Client: The target is a bacterial toxin, possibly a single domain of it: MPKYILSTEAQNSLKGIQKFSKENFGKNRTKLYLEELRKQLKALAENPSLGVVREDLKVGFYSHFTGSHTIYYRIPPEYIDIIDVLHQSMDPSRHISN

The starting minibinder is: MSEEERRALEELIRLVERAIDEGDIDAIMDHIFQVLIKFDPDDPDNPFIQEIFRLSDELNRKFRNGESLEEILQKLKALLEAN

Structure prediction before any mutation:
């Protein structure tokens, strides 16, 4: 089974996405959106080549655009390591390569 | 703790037990994401969910470092027994 691991930063970002979305769009839309993100993470774990190389951020980094958010990840043996999930308006160089 | 929260914690315990016995961590992260979808981690009236996410962070660190998950299992069981 393909698998992913959420970094502490990714978990915090997902909590922030939930809070922002609930406040602006309500619980039901938020649940649907997070379920879509979950499906995207599982699909990405199954096929990590869906993303694009982001060596401009750091060697070995990839990103996958999901519409409103971009998933940033690495590909260790046997799993993908989810570095962060950032809104499309955010500058990844300020949050990931720090 | 609600019955839904109890079932989510019991499932997490079962998954961690399987990871310890069989070395298979695959379902744990998916379960944690499902808990995030269903519950509010920042709800001040729900410290149980906050503790699950805190333990998830510790679990990820231990997994990456090749450390045993037995301490995490003990903490999850203690959380269940306290509620």
């Amino acid at each position: 089974m393909p698998k992913y691991i959420l970094s502490t930063e990714a978990q915090n970002s997902l909590k922030g996405i939930q809070k922002f979305s609930k406040e602006n769009f309500g619980k039901n839309r938020t649940k649907l959106y997070l379920e879509e993100l979950r499906k995207q993470l599982k699909a990405l774990a199954e096929n990590p080549s869906l993303g694009v190389v982001r060596e401009d951020l750091k060697v070995g980094f990839y990103s996958h655009f999901t519409g409103s958010h971009t998933i940033y990840y690495r590909i260790p043996p046997e799993y993908i390591d989810i570095i962060d999930v950032l809104h499309q308006s955010m500058d990844p160089s300020r949050h990931i390569s720090n | 703790m609600s019955e839904e929260e109890r079932r989510a914690l019991e499932e997490l315990i079962r998954l961690v037990e399987r990871a310890i016995d069989e070395g298979d961590i695959d379902a744990i992260m998916d379960h944690i994401f499902q808990v995030l979808i269903k519950f509010d981690p920042d709800d001040p009236d729900n410290p149980f969910i906050q503790e699950i996410f805190r333990l998830s962070d510790e679990l990820n660190r231990k997994f990456r470092n090749g450390e045993s998950l037995e301490e995490i299992l003990q903490k999850l069981k203690a959380l269940l027994e306290a509620n």

Consultant: All structures and outcomes here are computed predictions, judged at the binding interface, rather than measurements.

Client: What does A27→G, in a binder loop, do?

Consultant: It gives a better predicted binder and becomes the parent. Neither side chain makes steady contact with the target, but the binder's D30 now rests against target Y4. Glycine's flexibility may let the neighbouring helix settle differently.

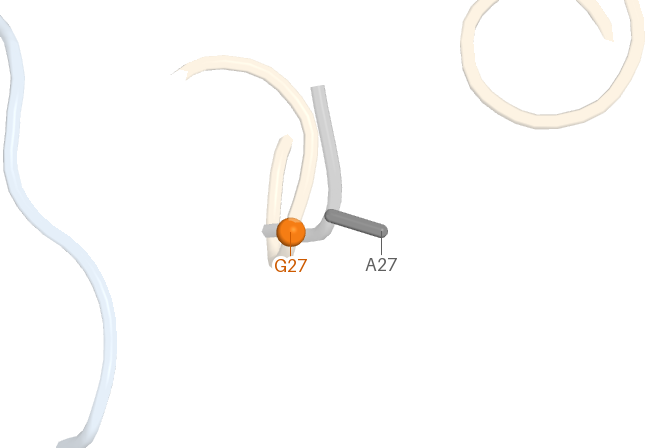
A27→G, with the old side chain gray and the new one orange; target residues, blue in close-ups, are too distant to appear. Throughout, dashed lines are the polar contacts of just the one model drawn; the text counts only contacts that most of the models share.

Client: And L36→Y, in the binder's second helix?

Consultant: That is a poorer predicted binder, so leucine stays. Leucine lies against target L14, K15 and Q18. Tyrosine adds a hydrogen bond to target Q11 but gives up L14, while binder F33 loses target L34. The new bond apparently cannot repay the lost nonpolar packing.

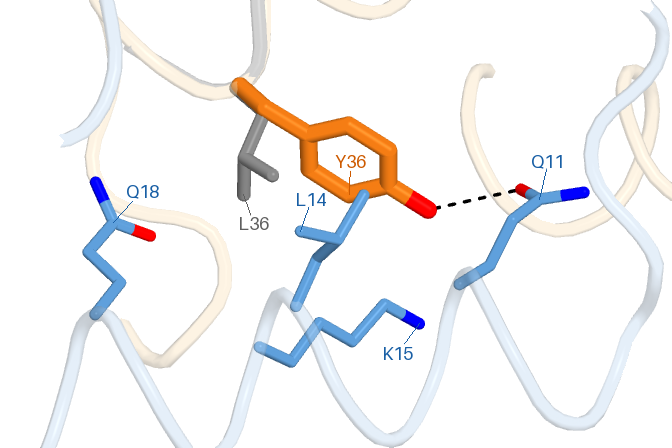
L36→Y beside target Q11, L14, K15 and Q18.

Client: What about I37→N, next door?

Consultant: It is an equally good predicted binder, and the parent stands. Isoleucine touches target K31, L34, E35 and R38. Asparagine keeps K31 and L34 and hydrogen-bonds to the K31 backbone, which may offset the lost contacts.

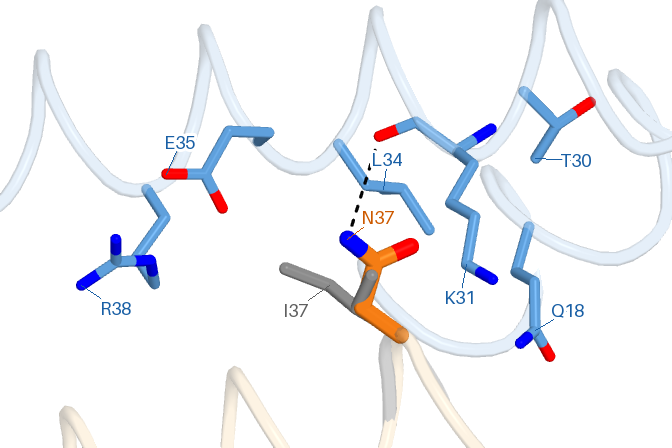
I37→N with target K31, L34, E35 and R38 among its neighbours.

Client: How does L36→N fare?

Consultant: The result is a poorer predicted binder, and we drop it. The backbone hydrogen bond to target Q18 survives, but the side chain's packing against L14, K15 and Q18 disappears. Asparagine is probably too small and polar to replace leucine.

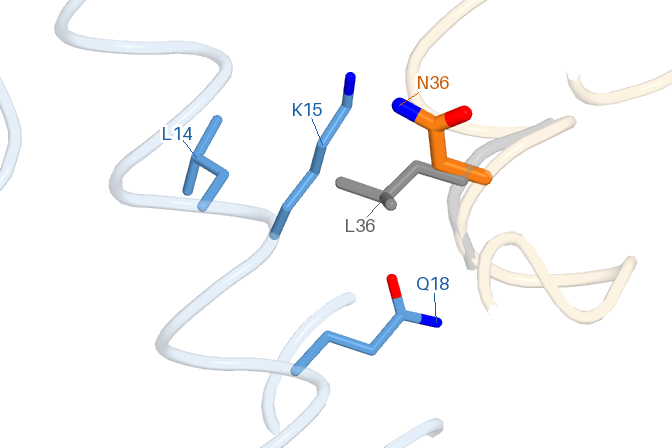
L36→N near target L14, K15 and Q18.

Client: What happens with D24→R, in a binder loop?

Consultant: It makes a comparable predicted binder and is not kept. Aspartate forms a salt bridge with target K3, whereas arginine finds no steady partner. That bridge seems to contribute little.

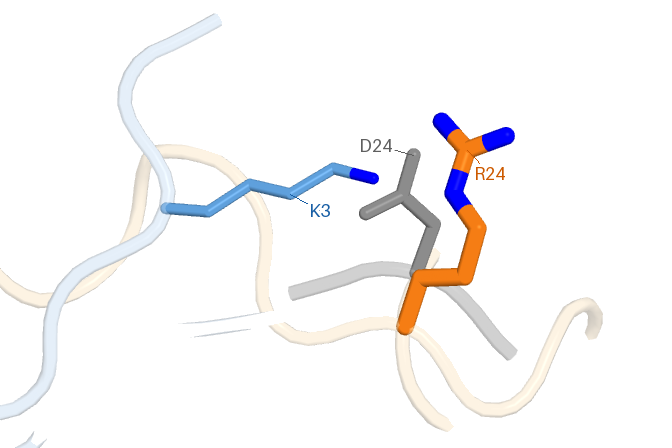
D24→R near target K3.

Client: And M29→L, in the second helix?

Consultant: This is a far poorer predicted binder, so the parent is unchanged. Methionine stretches along Y4, I5 and L6 on a target strand, and leucine touches only I5. Both are hydrophobic, so the likely problem is leucine's shorter reach and branched shape.

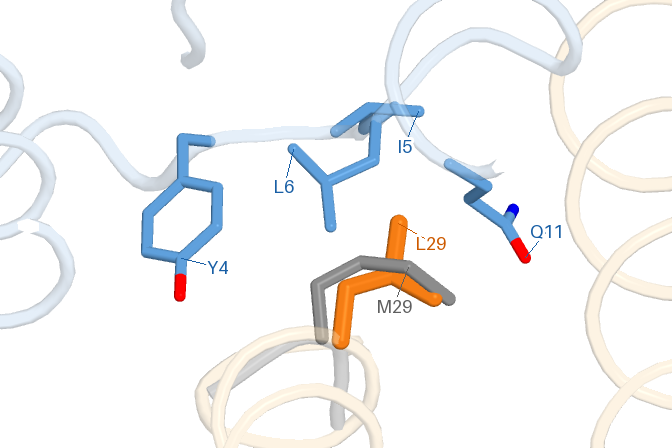
M29→L beside target Y4, I5, L6 and Q11.

Client: What does F63→I do in the third helix?

Consultant: It yields a better predicted binder, our new parent. Phenylalanine touches target I5 and Y79, while isoleucine has no steady target contact. Elsewhere, binder D57 gains a salt bridge to target K15 and binder N60 a hydrogen bond to target Q11, though binder S56 loses its bond to Q11. Removing the ring may let the helix sit more favorably.

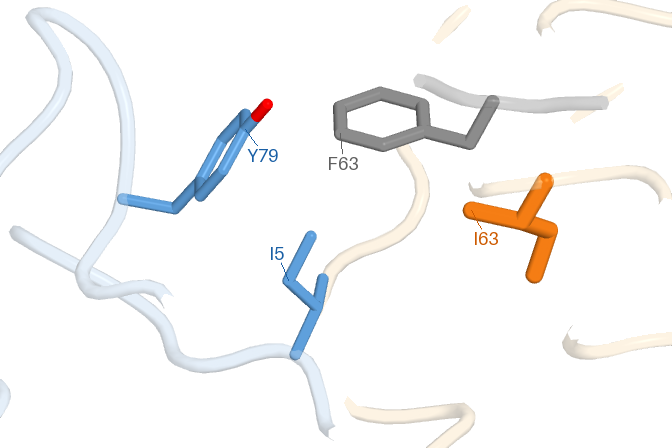
F63→I near target I5 and Y79.

Client: How about F33→M, in the middle of the second helix?

Consultant: We get a poorer predicted binder and keep phenylalanine. The ring nestles among target L14, L34, L37, R38 and L41, and methionine misses L37 and L41. Hydrogen bonds from binder D30 to target Y4 and from binder R64 to the target's L6 backbone also go. The slimmer side chain may fill this hydrophobic pocket less well.

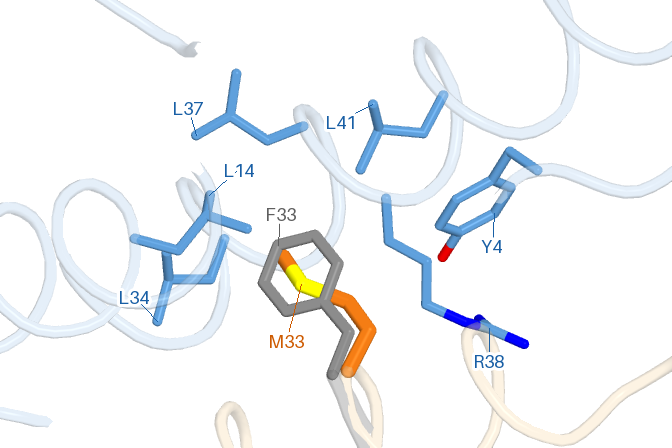
F33→M among target L14, L34, L37, R38 and L41.

Client: And L36→F?

Consultant: A far poorer predicted binder results, and it is discarded. Phenylalanine keeps leucine's contacts and adds target L34, but binder F33 loses L34 and binder D30 loses target Y4. The ring may crowd its neighbours. Every replacement at position 36 separates F33 from L34, suggesting that leucine's particular shape matters.

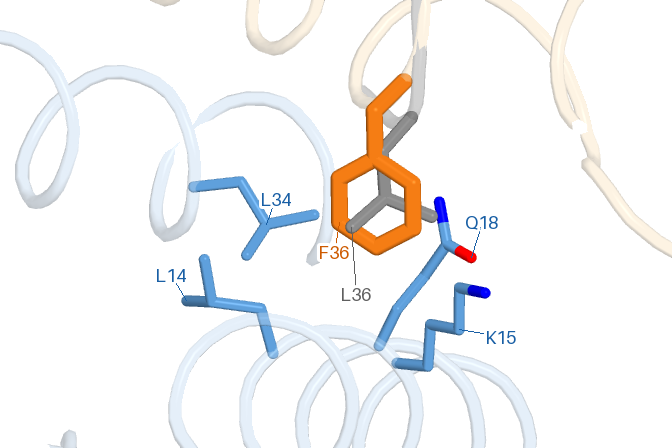
L36→F beside target L14, K15, Q18 and L34.

Client: What about D40→Q, in the loop after that helix?

Consultant: That too is a far poorer predicted binder, so aspartate stays. Its salt bridge to target K22 gives way to glutamine leaning on target Q18. Binder L36 also loses target K15 and Q18, including the backbone hydrogen bond. Although binder D42 gains a bridge to target K27, the original charge pair seems to anchor this region.

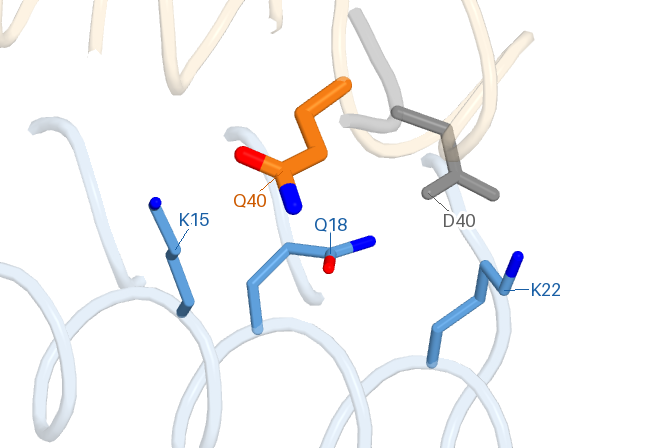
D40→Q near target K15, Q18 and K22.

Client: How does D57→S, in the third helix, turn out?

Consultant: It is a poorer predicted binder and is set aside. Aspartate pairs with the positive charge of target K15, while the short, neutral serine only grazes Q11 and K15. The lost salt bridge is the likely cost.

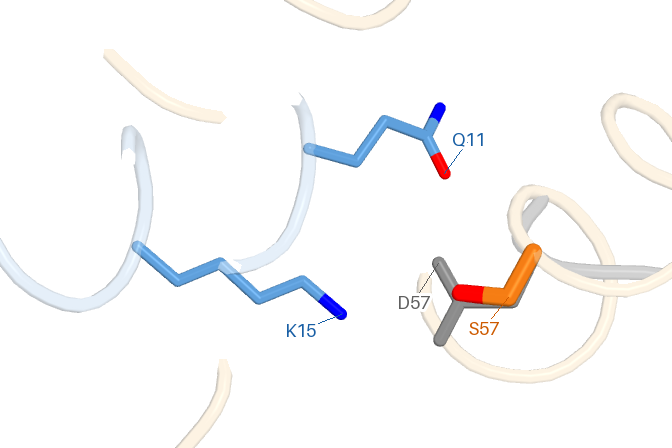
D57→S near target Q11 and K15.

Client: And F33→K?

Consultant: Lysine makes a far poorer predicted binder, and the parent stands. This variant cannot be placed reliably on the target, so its contacts are unknown. Putting a charge among the target's leucines, next to its positive R38, is presumably unfavorable.

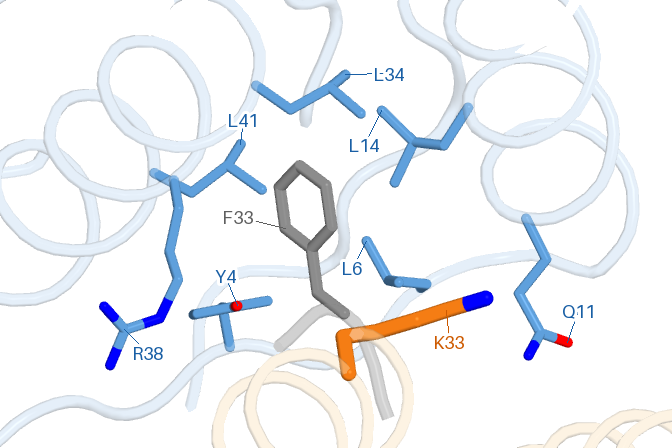
F33→K laid onto the parent's pose, near target L14, L34, R38 and L41.

Client: What does D24→M do?

Consultant: It is neither a better nor a poorer predicted binder, so we leave it out. Like arginine, methionine gives up the bridge to target K3 and makes no lasting contact, again suggesting a tolerant position.

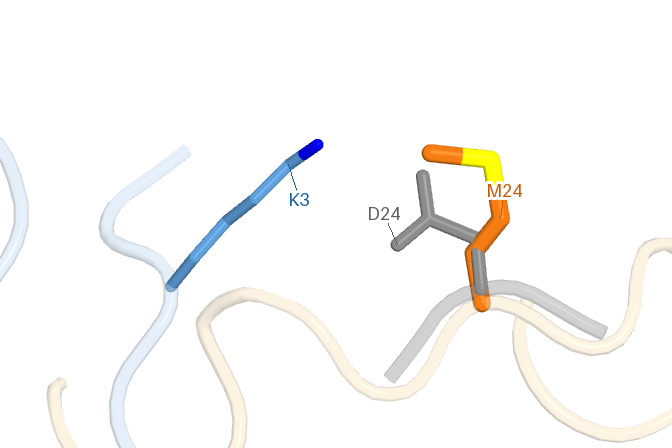
D24→M near target K3.

Client: What about D30→Y, in the second helix?

Consultant: The change produces a far poorer predicted binder and is rejected. Aspartate hydrogen-bonds to target Y4 and forms a salt bridge with target R38. Tyrosine merely rests against R38, and binder Q34 and I37 both lose touch with that arginine. A small acidic side chain appears to hold this area together.

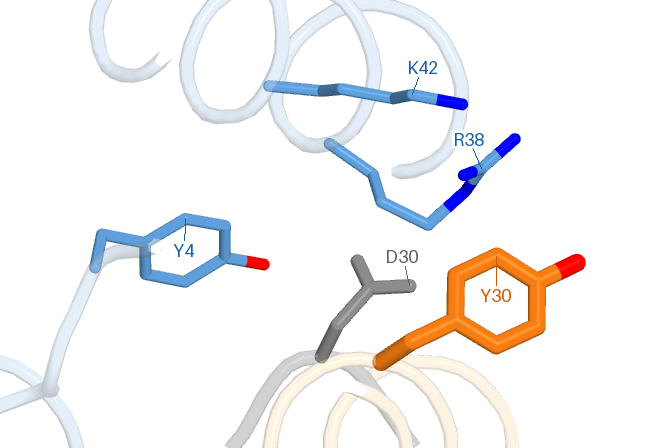
D30→Y beside target Y4, R38 and K42.

Client: And Q34→I, one turn along?

Consultant: It is a similar predicted binder, and glutamine stays. Both side chains lie against target R38, so glutamine's polar tip seems dispensable.

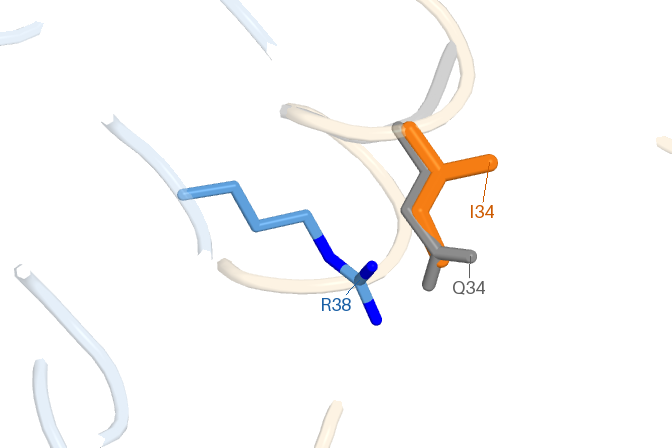
Q34→I beside target R38.

Client: How does M29→Y fare?

Consultant: Tyrosine gives a better predicted binder and becomes the parent. It covers target Y4, I5 and L6, just as methionine does, and binder D57 gains a hydrogen bond to target Q11. The contacts do not fully explain the gain, but a long, flat ring may fit this strand more snugly, where leucine falls short.

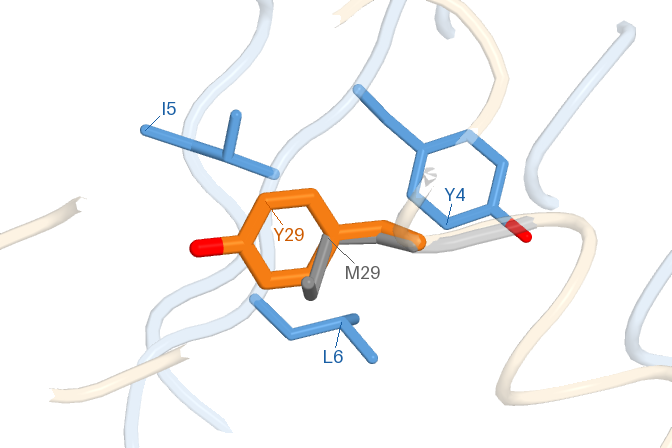
M29→Y beside target Y4, I5 and L6.

Client: What does F33→M do on this parent?

Consultant: This time it is about as good a predicted binder as the parent, which we retain. Methionine again misses target L37 and L41, but the losses elsewhere do not recur. Perhaps binder Y29 steadies the interface, so the cost of a change can depend on its surroundings.

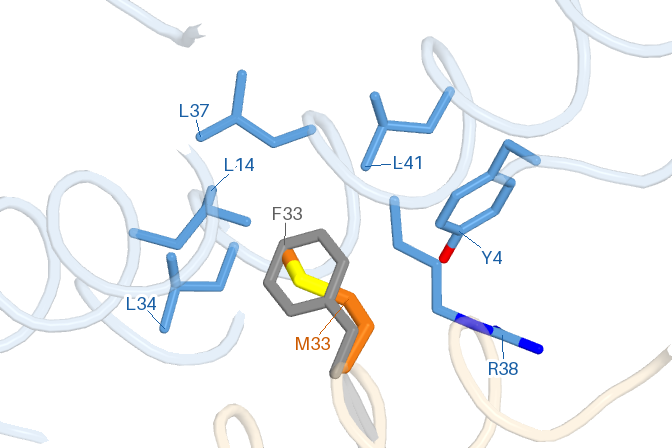
F33→M amid target Y4, L14, L34, L37, R38 and L41.

Client: Which design comes out best overall?

Consultant: The one carrying A27→G, F63→I and M29→Y. It is a far better predicted binder than the start, and its interface is modelled with confidence: MSEEERRALEELIRLVERAIDEGDIDGIYDHIFQVLIKFDPDDPDNPFIQEIFRLSDELNRKIRNGESLEEILQKLKALLEAN

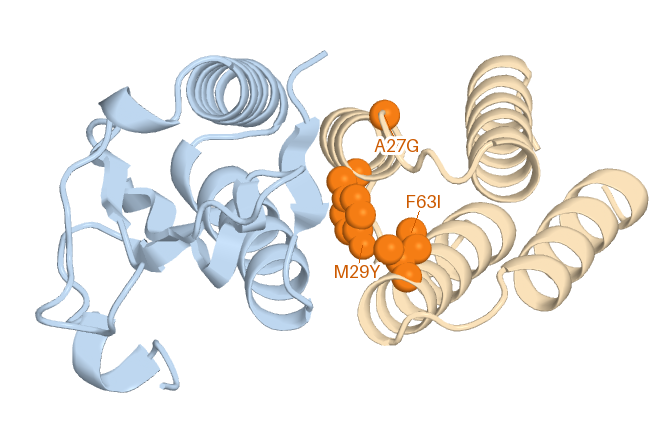
The final complex, with the target pale blue, the binder pale orange and the changed side chains as orange spheres.

Client: So what does this target want from a binder?

Consultant: The predictions favor a well-fitted hydrophobic centre. Binder position 33 suits phenylalanine, which reaches into the pocket formed by target L14, L34, L37, R38 and L41, with methionine tolerated in only one of the parents tested. Position 36 prefers leucine against target L14, K15 and Q18. Position 29 needs enough reach to span target Y4 to L6, and tyrosine does best.

Around that centre, they favor aspartates facing the target's positive charges: binder D30 with R38, D40 with K22, and D57 with K15. Glycine at 27 and isoleucine at 63 seem to help indirectly, while binder positions 24, 34 and 37 tolerate the changes tried.

The things to avoid are lysine at 33, an aromatic ring or a small polar side chain at 36, leucine at 29, and losing the acid at 30, 40 or 57.